The helix-turn-helix DNA binding domain protein poses a mixed chemical problem: its site sets aromatic rings among arginines and exposed backbone. An antibody Fv must cover the rings while accommodating the charged and polar groups beside them. Structures and outcomes alike are computational, so prediction rather than an assay decides each verdict.

Target sequence: MIEYMSVGEVAEYLGLSLNTIKSYDRRGYMPEPDARIGRNFGWSQATIDEWHANRPGRGSRTDLHG

Starting Fv, numbered sequentially along each chain: VH: EVQLVESGGGLVQPGGSLRLSCAASGFTLSDYEMHWVRQAPGKGLEWVAYIRTKRDRIDYADSVKGRFTISADTSKNTAYLQMNSLRAEDTAVYYCSRADFEIDYGISLAYWGQGTLVTVSS VL: DIQMTQSPSSLSASVGDRVTITCRASQADGLNIAWYQQKPGKAPKLLIYAASILQSGVPSRFSGSGSGTDFTLTISSLQPEDFATYYCQSLDLYFTFGQGTKVEIK

Predicted starting complex, target first:
């Protein structure tokens, strides 16, 4: 059985609100999903961990002011 | 240095159209979410729209959906707000803003232009 | 949609006073609440994001707190340059601003 996290499970896993993760998904900040069932996306923990750890993304807040 | 300069405001009759520009410098516009926020004279702030060109994401406030179109020209490092079917209640100073993003904190509207005035009056 | 209600609508205070402004959301959107300062004829200036994080370059007399639906901006010792209108904004799913709080210096 392959396990993937829903939007709500990602929010719980990262300690963020559900609306925060829904907003990220709507605005395209989430990584590419690993699975889809109908309209619902799923992410593996490994994908979320890599995204969270390796997303310097746009410059950090310190970069913007330093 | 991050700078945002709005232009294109002016006087227009109800039902008319205007296109606002937000010229960005000091950063690459396609790397950031760009927002329009307006303020009617003597009133508070009202969010209007955002665009994120890198992922083709756009949204609008309900009050302007179907009438306003946000866009960007990355080669000119400029965002635009096309305003059609203008109404008196669209009279406002229009600001553009660049959002910063952080996974743990979300977005913040950290940089603002000085605004451009749109007056819709017969 | 959510509504953001600020209290008070206006206040007068003396230099050195502690000033507290509250912002109440009609429903929770998340912890991403921003506070802005706006002076007449000027664009808003970001003070606080994520409810409590001080924006770089903003004096430490400004602080933010709150969770759920209730959020607070505090100015610990009001200075003459702090007379302005202050706005809160929700920034997760909704982008609603509060109606503003005008702070006047006596």
């Amino acid at each position: 059985m392959i396990e993937y996290m829903s939007v709500g499970e990602v929010a719980e896993y990262l300690g963020l609100s559900l609306n925060t993760i829904k907003s990220y998904d709507r605005r395209g900040y989430m990584p590419e999903p690993d699975a889809r069932i109908g309209r619902n996306f799923g992410w593996s923990q490994a994908t979320i961990d890599e995204w969270h750890a390796n997303r310097p993304g746009r410059g950090s807040r310190t970069d913007l002011h330093g | 240095e991050v700078q945002l300069v709005e232009s294109g405001g002016g006087l227009v009759q109800p039902g008319g159209s205007l296109r606002l520009s937000c010229a960005a410098s000091g950063f690459t516009l396609s790397d950031y979410e760009m927002h329009w926020v307006r303020q009617a004279p003597g009133k508070g702030l009202e969010w209007v729209a955002y665009i994120r060109t890198k992922r083709d994401r756009i949204d609008y406030a309900d009050s302007v959906k179907g009438r306003f179109t946000i866009s960007a020209d990355t080669s000119k490092n400029t965002a635009y707000l096309q305003m059609n079917s203008l109404r008196a209640e669209d009279t406002a100073v229009y600001y553009c803003s660049r959002a910063d993003f952080e996974i743990d904190y979300g977005i913040s509207l950290a940089y603002w232009g000085q605004g451009t005035l749109v007056t819709v009056s017969s | 949609d959510i509504q953001m209600t600020q209290s008070p609508s206006s206040l007068s205070a003396s230099v050195g006073d502690r000033v507290t402004i509250t912002c109440r959301a009609s429903q929770a959107d998340g912890l991403n609440i921003a506070w802005y300062q706006q002076k007449p004829g000027k664009a808003p200036k970001l003070l606080i994001y994520a409810a409590s994080i001080l924006q770089s370059g903003v004096p430490s007399r400004f602080s933010g707190s709150g969770s759920g639906t209730d959020f607070t901006l505090t100015i610990s010792s009001l200075q003459p340059e702090d007379f302005a209108t202050y706005y809160c904004q929700s920034l997760d799913l909704y982008f609603t601003f509060g109606q503003g709080t005008k702070v006047e210096i006596k």

## Variant 1

Substituting heavy-chain Tyr50 to Gln, Arg57 to Asp and Asp104 to Asn is computed to be strongly unfavorable. In the starting design, the two CDR-H2 residues lie against target Arg27, Arg57 hydrogen-bonds to the target backbone, and Asp104 in CDR-H3 bonds to target His52. The variant cannot be placed reliably, leaving the cause unresolved.

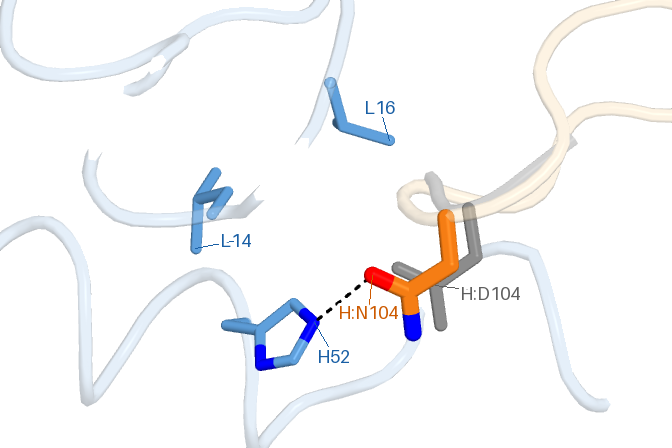
Heavy-chain Asp104 (gray) to Asn (orange), with target Leu14, Leu16 and His52 (blue). In every panel, a dashed line is a polar contact in that particular model; some don't hold up in repeat predictions, and the text doesn't count them.

## Variant 2

With light-chain Asp92 to Val and Phe95 to Tyr, both in CDR-L3, predicted binding is improved. Val92 gives up a hydrogen bond to target Thr20 but keeps its backbone bond to Ser23. Tyr95 retains the ring contact with target Arg27 and adds hydrogen bonds to Arg26 and Arg27, plausibly offsetting that loss and others nearby. The pair is carried forward as the current lead.

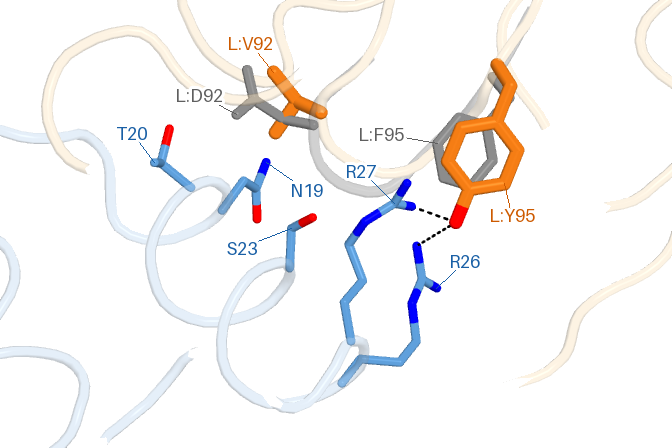
Light-chain Asp92 to Val and Phe95 to Tyr, with target Thr20, Ser23, Arg26 and Arg27.

## Variant 3

Heavy-chain Phe101 to Asp, with light-chain Asp29 to Glu and Tyr95 to Trp, is expected to reduce affinity sharply. No dependable binding geometry emerges. Likely costs are a charge replacing the CDR-H3 ring that covers target Tyr24 and Tyr29, and removal of the Tyr95 hydroxyl.

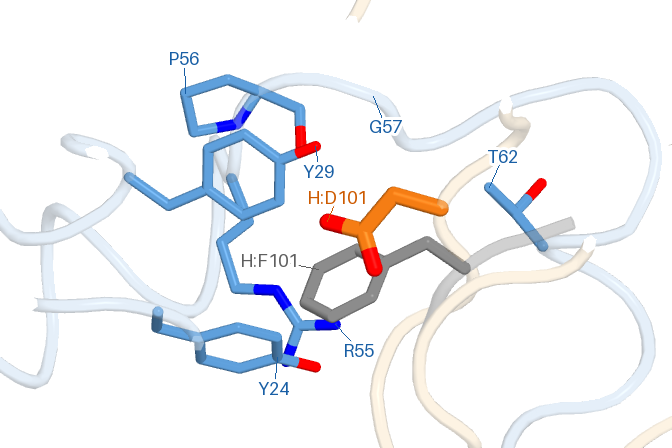
Heavy-chain Phe101 to Asp, with target Tyr24, Tyr29 and Arg55.

## Variant 4

The calculation strongly disfavors heavy-chain Glu102 to Asp and Ile107 to Arg combined with light-chain Tyr94 to Arg. In the current lead, Glu102 contacts target Leu64, Ile107 rests on Arg27 and Tyr29, and Tyr94 grazes Arg26. The variant's placement is uncertain, but both new arginines may face charge repulsion.

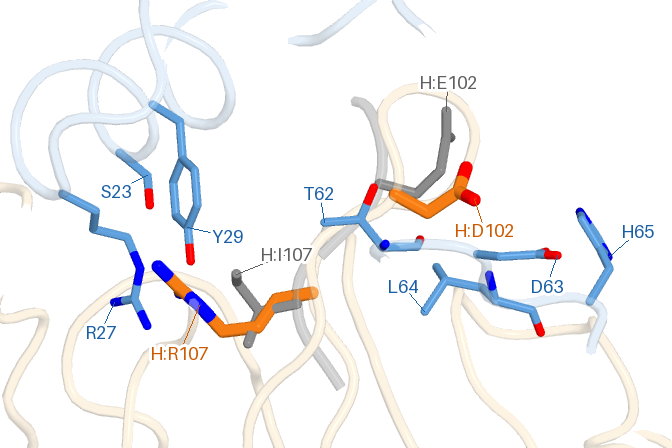
Heavy-chain Ile107 to Arg and Glu102 to Asp, overlaid on the earlier pose, with target Arg27, Tyr29 and Leu64.

## Variant 5

Predicted binding is greatly reduced by heavy-chain Tyr50 to Lys with light-chain Leu93 to Ala. The original side chains contact target Arg27 and Asn19, respectively. Lysine may repel the former and alanine uncover the latter, although no reliable complex is available to confirm either.

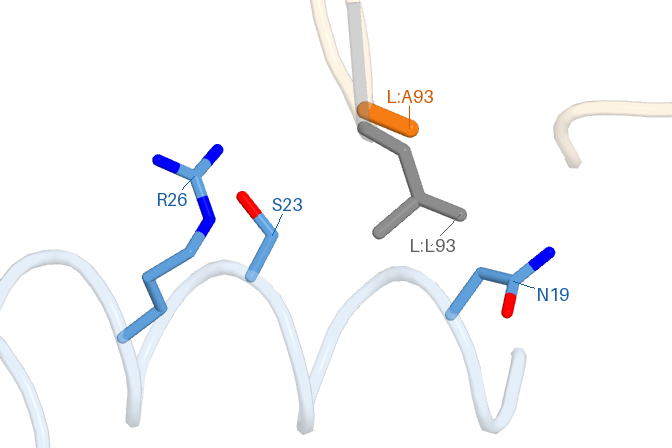
Light-chain Leu93 to Ala, with target Asn19, Ser23 and Arg26.

## Variant 6

Heavy-chain Arg52 to Phe, Arg55 to Lys and Glu102 to Asp are together expected to enhance affinity. In CDR-H2, Phe52 drops arginine's backbone hydrogen bonds but still meets target Tyr29, while Lys55 gains a bond to the Gly28 backbone. Asp102 exchanges contact with target Leu64 for a backbone bond to Tyr24 and a salt bridge to target Arg55, which heavy-chain Asp104 now also engages as the pose shifts. Better charge pairing may explain the gain, and all three substitutions enter the current lead.

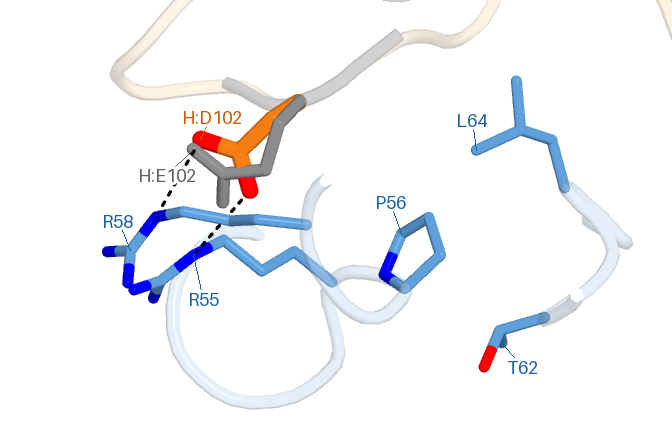
Heavy-chain Glu102 to Asp, with target Arg55, Arg58 and Leu64.

## Variant 7

Heavy-chain Phe52 to Pro, with light-chain Gly30 to Tyr and Ser56 to His, is computed to be unfavorable. Tyr30 in CDR-L1 and His56 in CDR-L2 reach target Ser17 and His65. However, the pose moves, position 52 leaves target Tyr29, and heavy-chain Lys55 releases Gly28. The peripheral gains apparently fail to repay those losses.

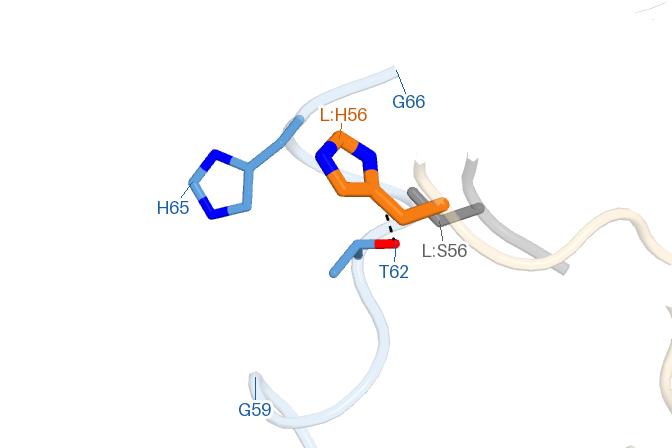
Light-chain Ser56 to His, with target Thr62 and His65.

## Variant 8

Heavy-chain Ile103 to Ala and Tyr111 to Asp, both in CDR-H3, are disfavored by the calculation. Alanine keeps the backbone bond to target Tyr24 and contacts with Trp51 and Arg55, but no longer reaches His52. Tyr111 only skims target Ser60, so the smaller nonpolar surface at 103 is the likelier cause.

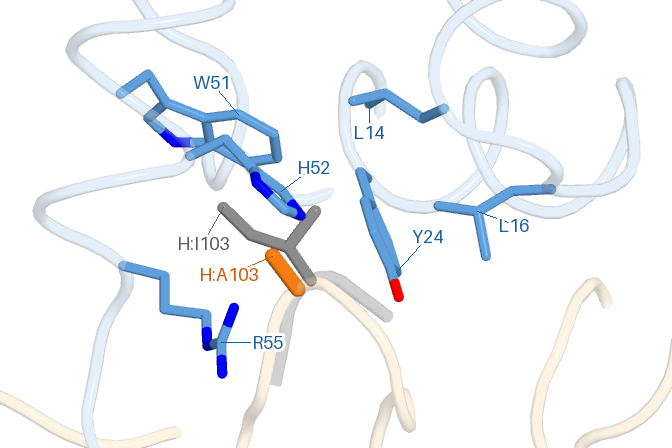
Heavy-chain Ile103 to Ala, with target Tyr24, Trp51, His52 and Arg55.

## Variant 9

For heavy-chain Phe101 to Leu with light-chain Val92 to Arg, predicted binding is much reduced. The pair removes the ring against target Tyr24 and Tyr29 and adds a long cation beside Asn19 and Ser23. Either could matter, and the resulting complex is too uncertain to separate them.

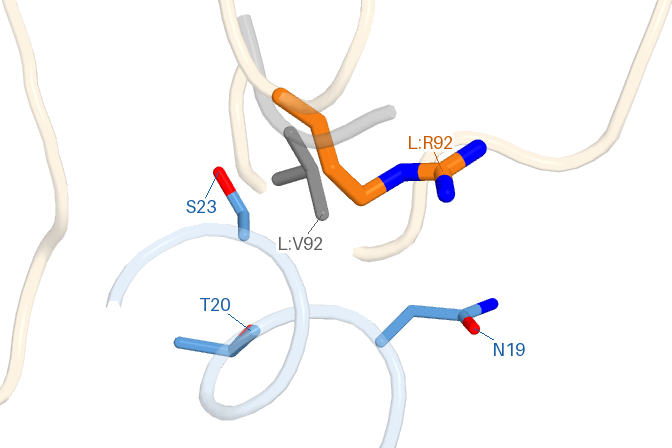
Light-chain Val92 to Arg, with target Asn19, Thr20 and Ser23.

## Variant 10

Heavy-chain Tyr50 to Ser, Asp100 to His and Ile107 to Val are expected to reduce affinity. Val107 still contacts target Arg27 and Tyr29, and the other positions lose only marginal contacts. Target Arg26 gains a salt bridge with heavy-chain Asp59 but also lies near the like-charged heavy-chain Arg57. These mixed changes offer no clear explanation.

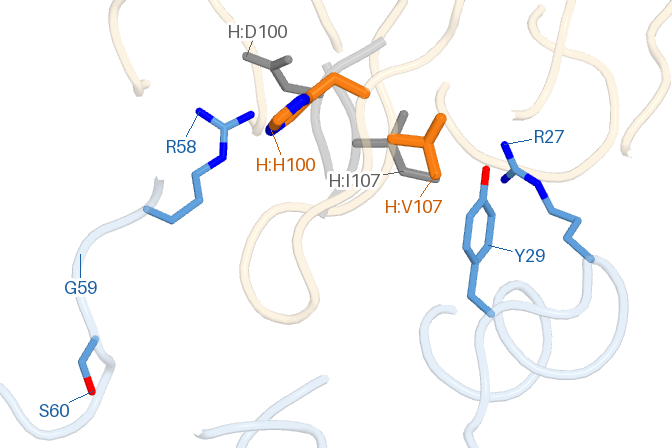
Heavy-chain Ile107 to Val and Asp100 to His, with target Arg27, Tyr29, Gly59 and Ser60.

## Variant 11

Predicted binding is essentially unchanged by heavy-chain Arg98 to Val and Asp104 to Gln. Gln104 loses the salt bridge to target Arg55, keeps a hydrogen bond to His52 and adds one to the Leu14 backbone. Val98, at the base of CDR-H3, joins neighboring residues against target Leu64. Gains and losses seem to cancel, and neither substitution is retained.

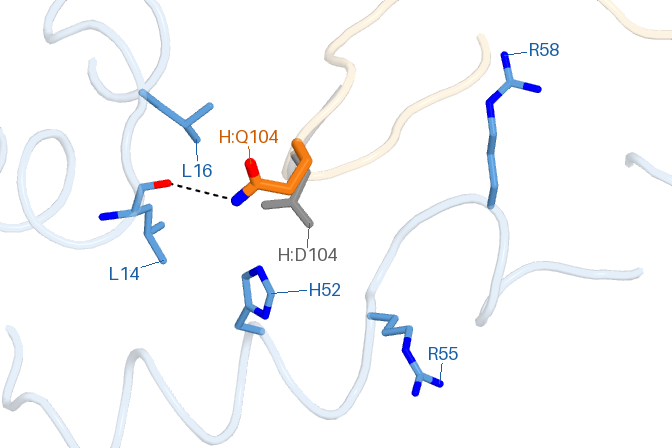
Heavy-chain Asp104 to Gln, with target Leu14, His52 and Arg55.

## Variant 12

Heavy-chain Gly106 to Ala is computed to be unfavorable. This CDR-H3 residue keeps its backbone hydrogen bond to target Tyr24 and gains contact with the same residue. The contacts do not explain the decline, though a methyl group might crowd the ring or strain the loop.

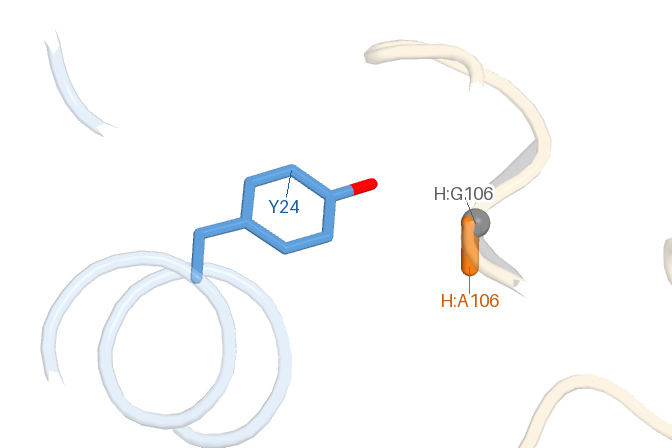
Heavy-chain Gly106 to Ala, with target Tyr24.

## Variant 13

Heavy-chain Arg57 to Trp is strongly disfavored by the calculation. Tryptophan maintains contact with target Arg26 and Arg27 and extends to Gly28, but loses the hydrogen bond to the Arg26 backbone. A long, flexible donor appears to matter more here than surface coverage, consistent with the result for Asp57 in variant 1.

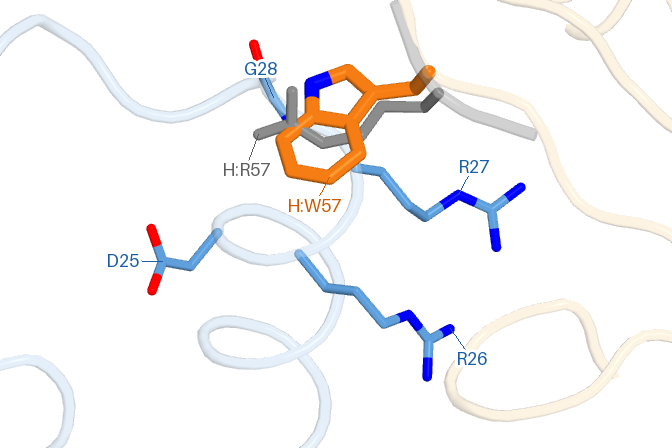
Heavy-chain Arg57 to Trp, with target Arg26, Arg27 and Gly28.

## Variant 14

With heavy-chain Ile103 to Pro and light-chain Tyr95 to Phe, predicted binding is reduced. Proline preserves isoleucine's contacts, whereas Phe95 stays against target Arg27 without hydrogen-bonding to it. This points toward the hydroxyl, although proline's rigidity may also contribute.

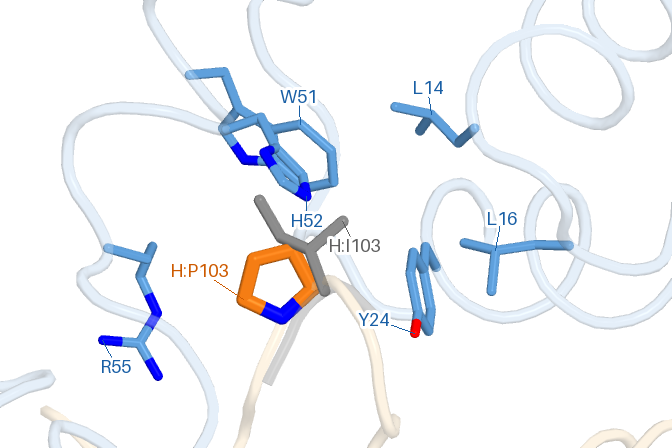
Heavy-chain Ile103 to Pro, with target Tyr24, Trp51, His52 and Arg55.

## Variant 15

Heavy-chain Ser108 to Trp is expected to enhance affinity. Neither residue makes persistent contact with the target, so any benefit is presumably indirect, perhaps through support of CDR-H3. Trp108 joins the current lead.

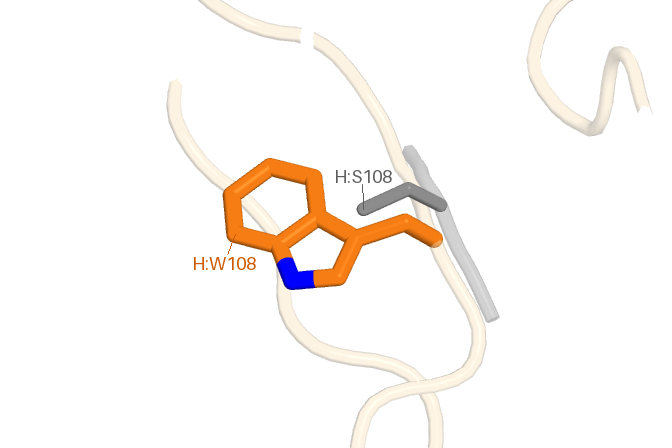
Heavy-chain Ser108 to Trp, with no target residue near enough to draw.

## Variant 16

Light-chain Asp29 to Glu is computed to be about neutral. Aspartate merely brushes target Ser17, and glutamate finds no lasting partner. The substitution is not kept, and its neutrality suggests that the other changes drove the loss in variant 3.

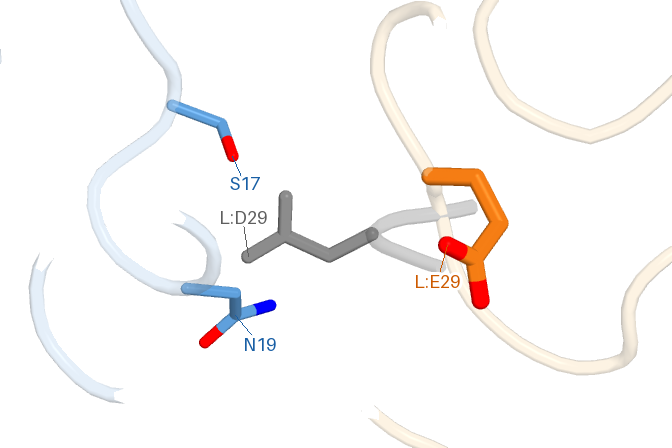
Light-chain Asp29 to Glu, with target Ser17 and Asn19.

## Variant 17

Heavy-chain Phe52 to Leu and Ile103 to Glu, with light-chain Leu31 to Trp, are computed to be highly unfavorable. The heavy-chain replacements keep their target partners, and Trp31 reaches target Leu16. However, heavy-chain Asp102 and Asp104 both lose their salt bridges to target Arg55. A third consecutive carboxylate, pressed against target Trp51, may disturb this arrangement.

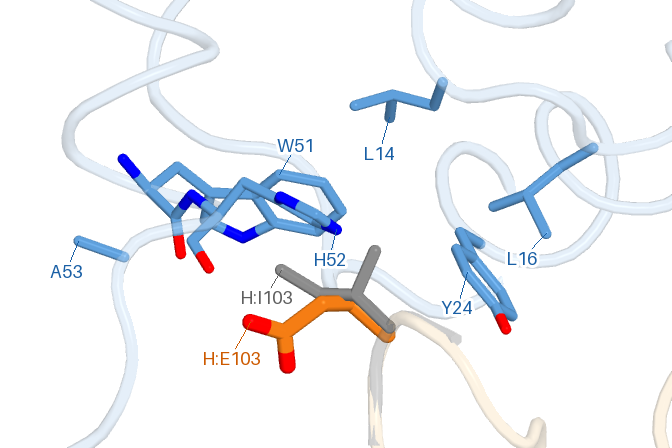
Heavy-chain Ile103 to Glu, with target Tyr24, Trp51 and His52.

## Variant 18

The calculation disfavors heavy-chain Phe101 to Val with light-chain Val92 to Glu. Val101 contacts target Tyr29 but not Tyr24, which heavy-chain Ile103 now leans against. Glu92 keeps its backbone bond to target Ser23 but loses the Thr20 contact and the bond to Arg27. Both losses may contribute.

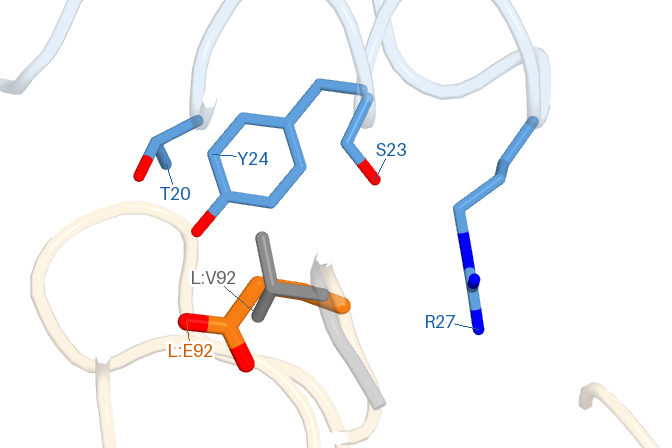
Light-chain Val92 to Glu, with target Thr20, Ser23 and Arg27.

## Final design and site requirements

Variant 15 is the best design overall, with a confidently modelled interface and predicted binding far better than at the start. It carries heavy-chain Phe52, Lys55, Asp102 and Trp108, and light-chain Val92 and Tyr95.

Final sequence: VH: EVQLVESGGGLVQPGGSLRLSCAASGFTLSDYEMHWVRQAPGKGLEWVAYIFTKKDRIDYADSVKGRFTISADTSKNTAYLQMNSLRAEDTAVYYCSRADFDIDYGIWLAYWGQGTLVTVSS VL: DIQMTQSPSSLSASVGDRVTITCRASQADGLNIAWYQQKPGKAPKLLIYAASILQSGVPSRFSGSGSGTDFTLTISSLQPEDFATYYCQSLVLYYTFGQGTKVEIK

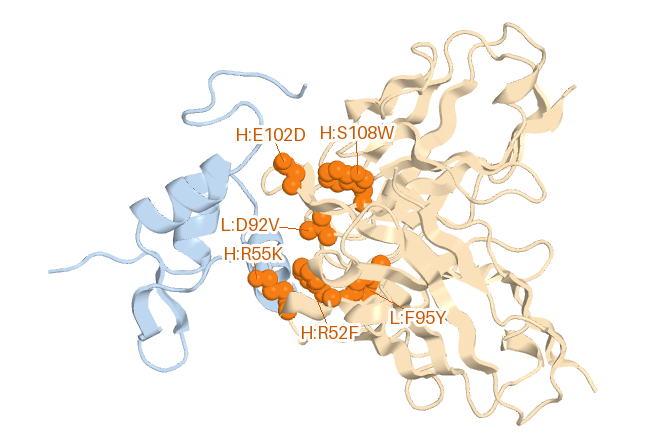
The final complex, with the target pale blue, the binder pale orange and substituted side chains as orange spheres.

The predictions favor a CDR-H3 that covers the target's aromatic residues: a ring at heavy-chain 101 against Tyr24 and Tyr29, and isoleucines at 103 against Trp51 and His52 and at 107 against Tyr24, Arg27 and Tyr29. Glycine is preferred at 106 and tryptophan at 108. Carboxylates at heavy-chain 33, 102 and 104 pair with target Arg27, Arg55 and Arg58, although Gln104 is tolerated alongside Val98.

In CDR-H2, the calculations favor Phe52 against target Tyr29, with the long donors Lys55 and Arg57 bonding to the target backbone. In CDR-L3, they favor nonpolar Val92 and Leu93 against target Thr20 and Asn19, and Tyr95, though its contacts do not persist in the final model. Mostly on the evidence of combined substitutions, they argue against shrinking or charging the nonpolar contacts, adding cations beside target Arg27, and trading hydrogen bonds for bulk.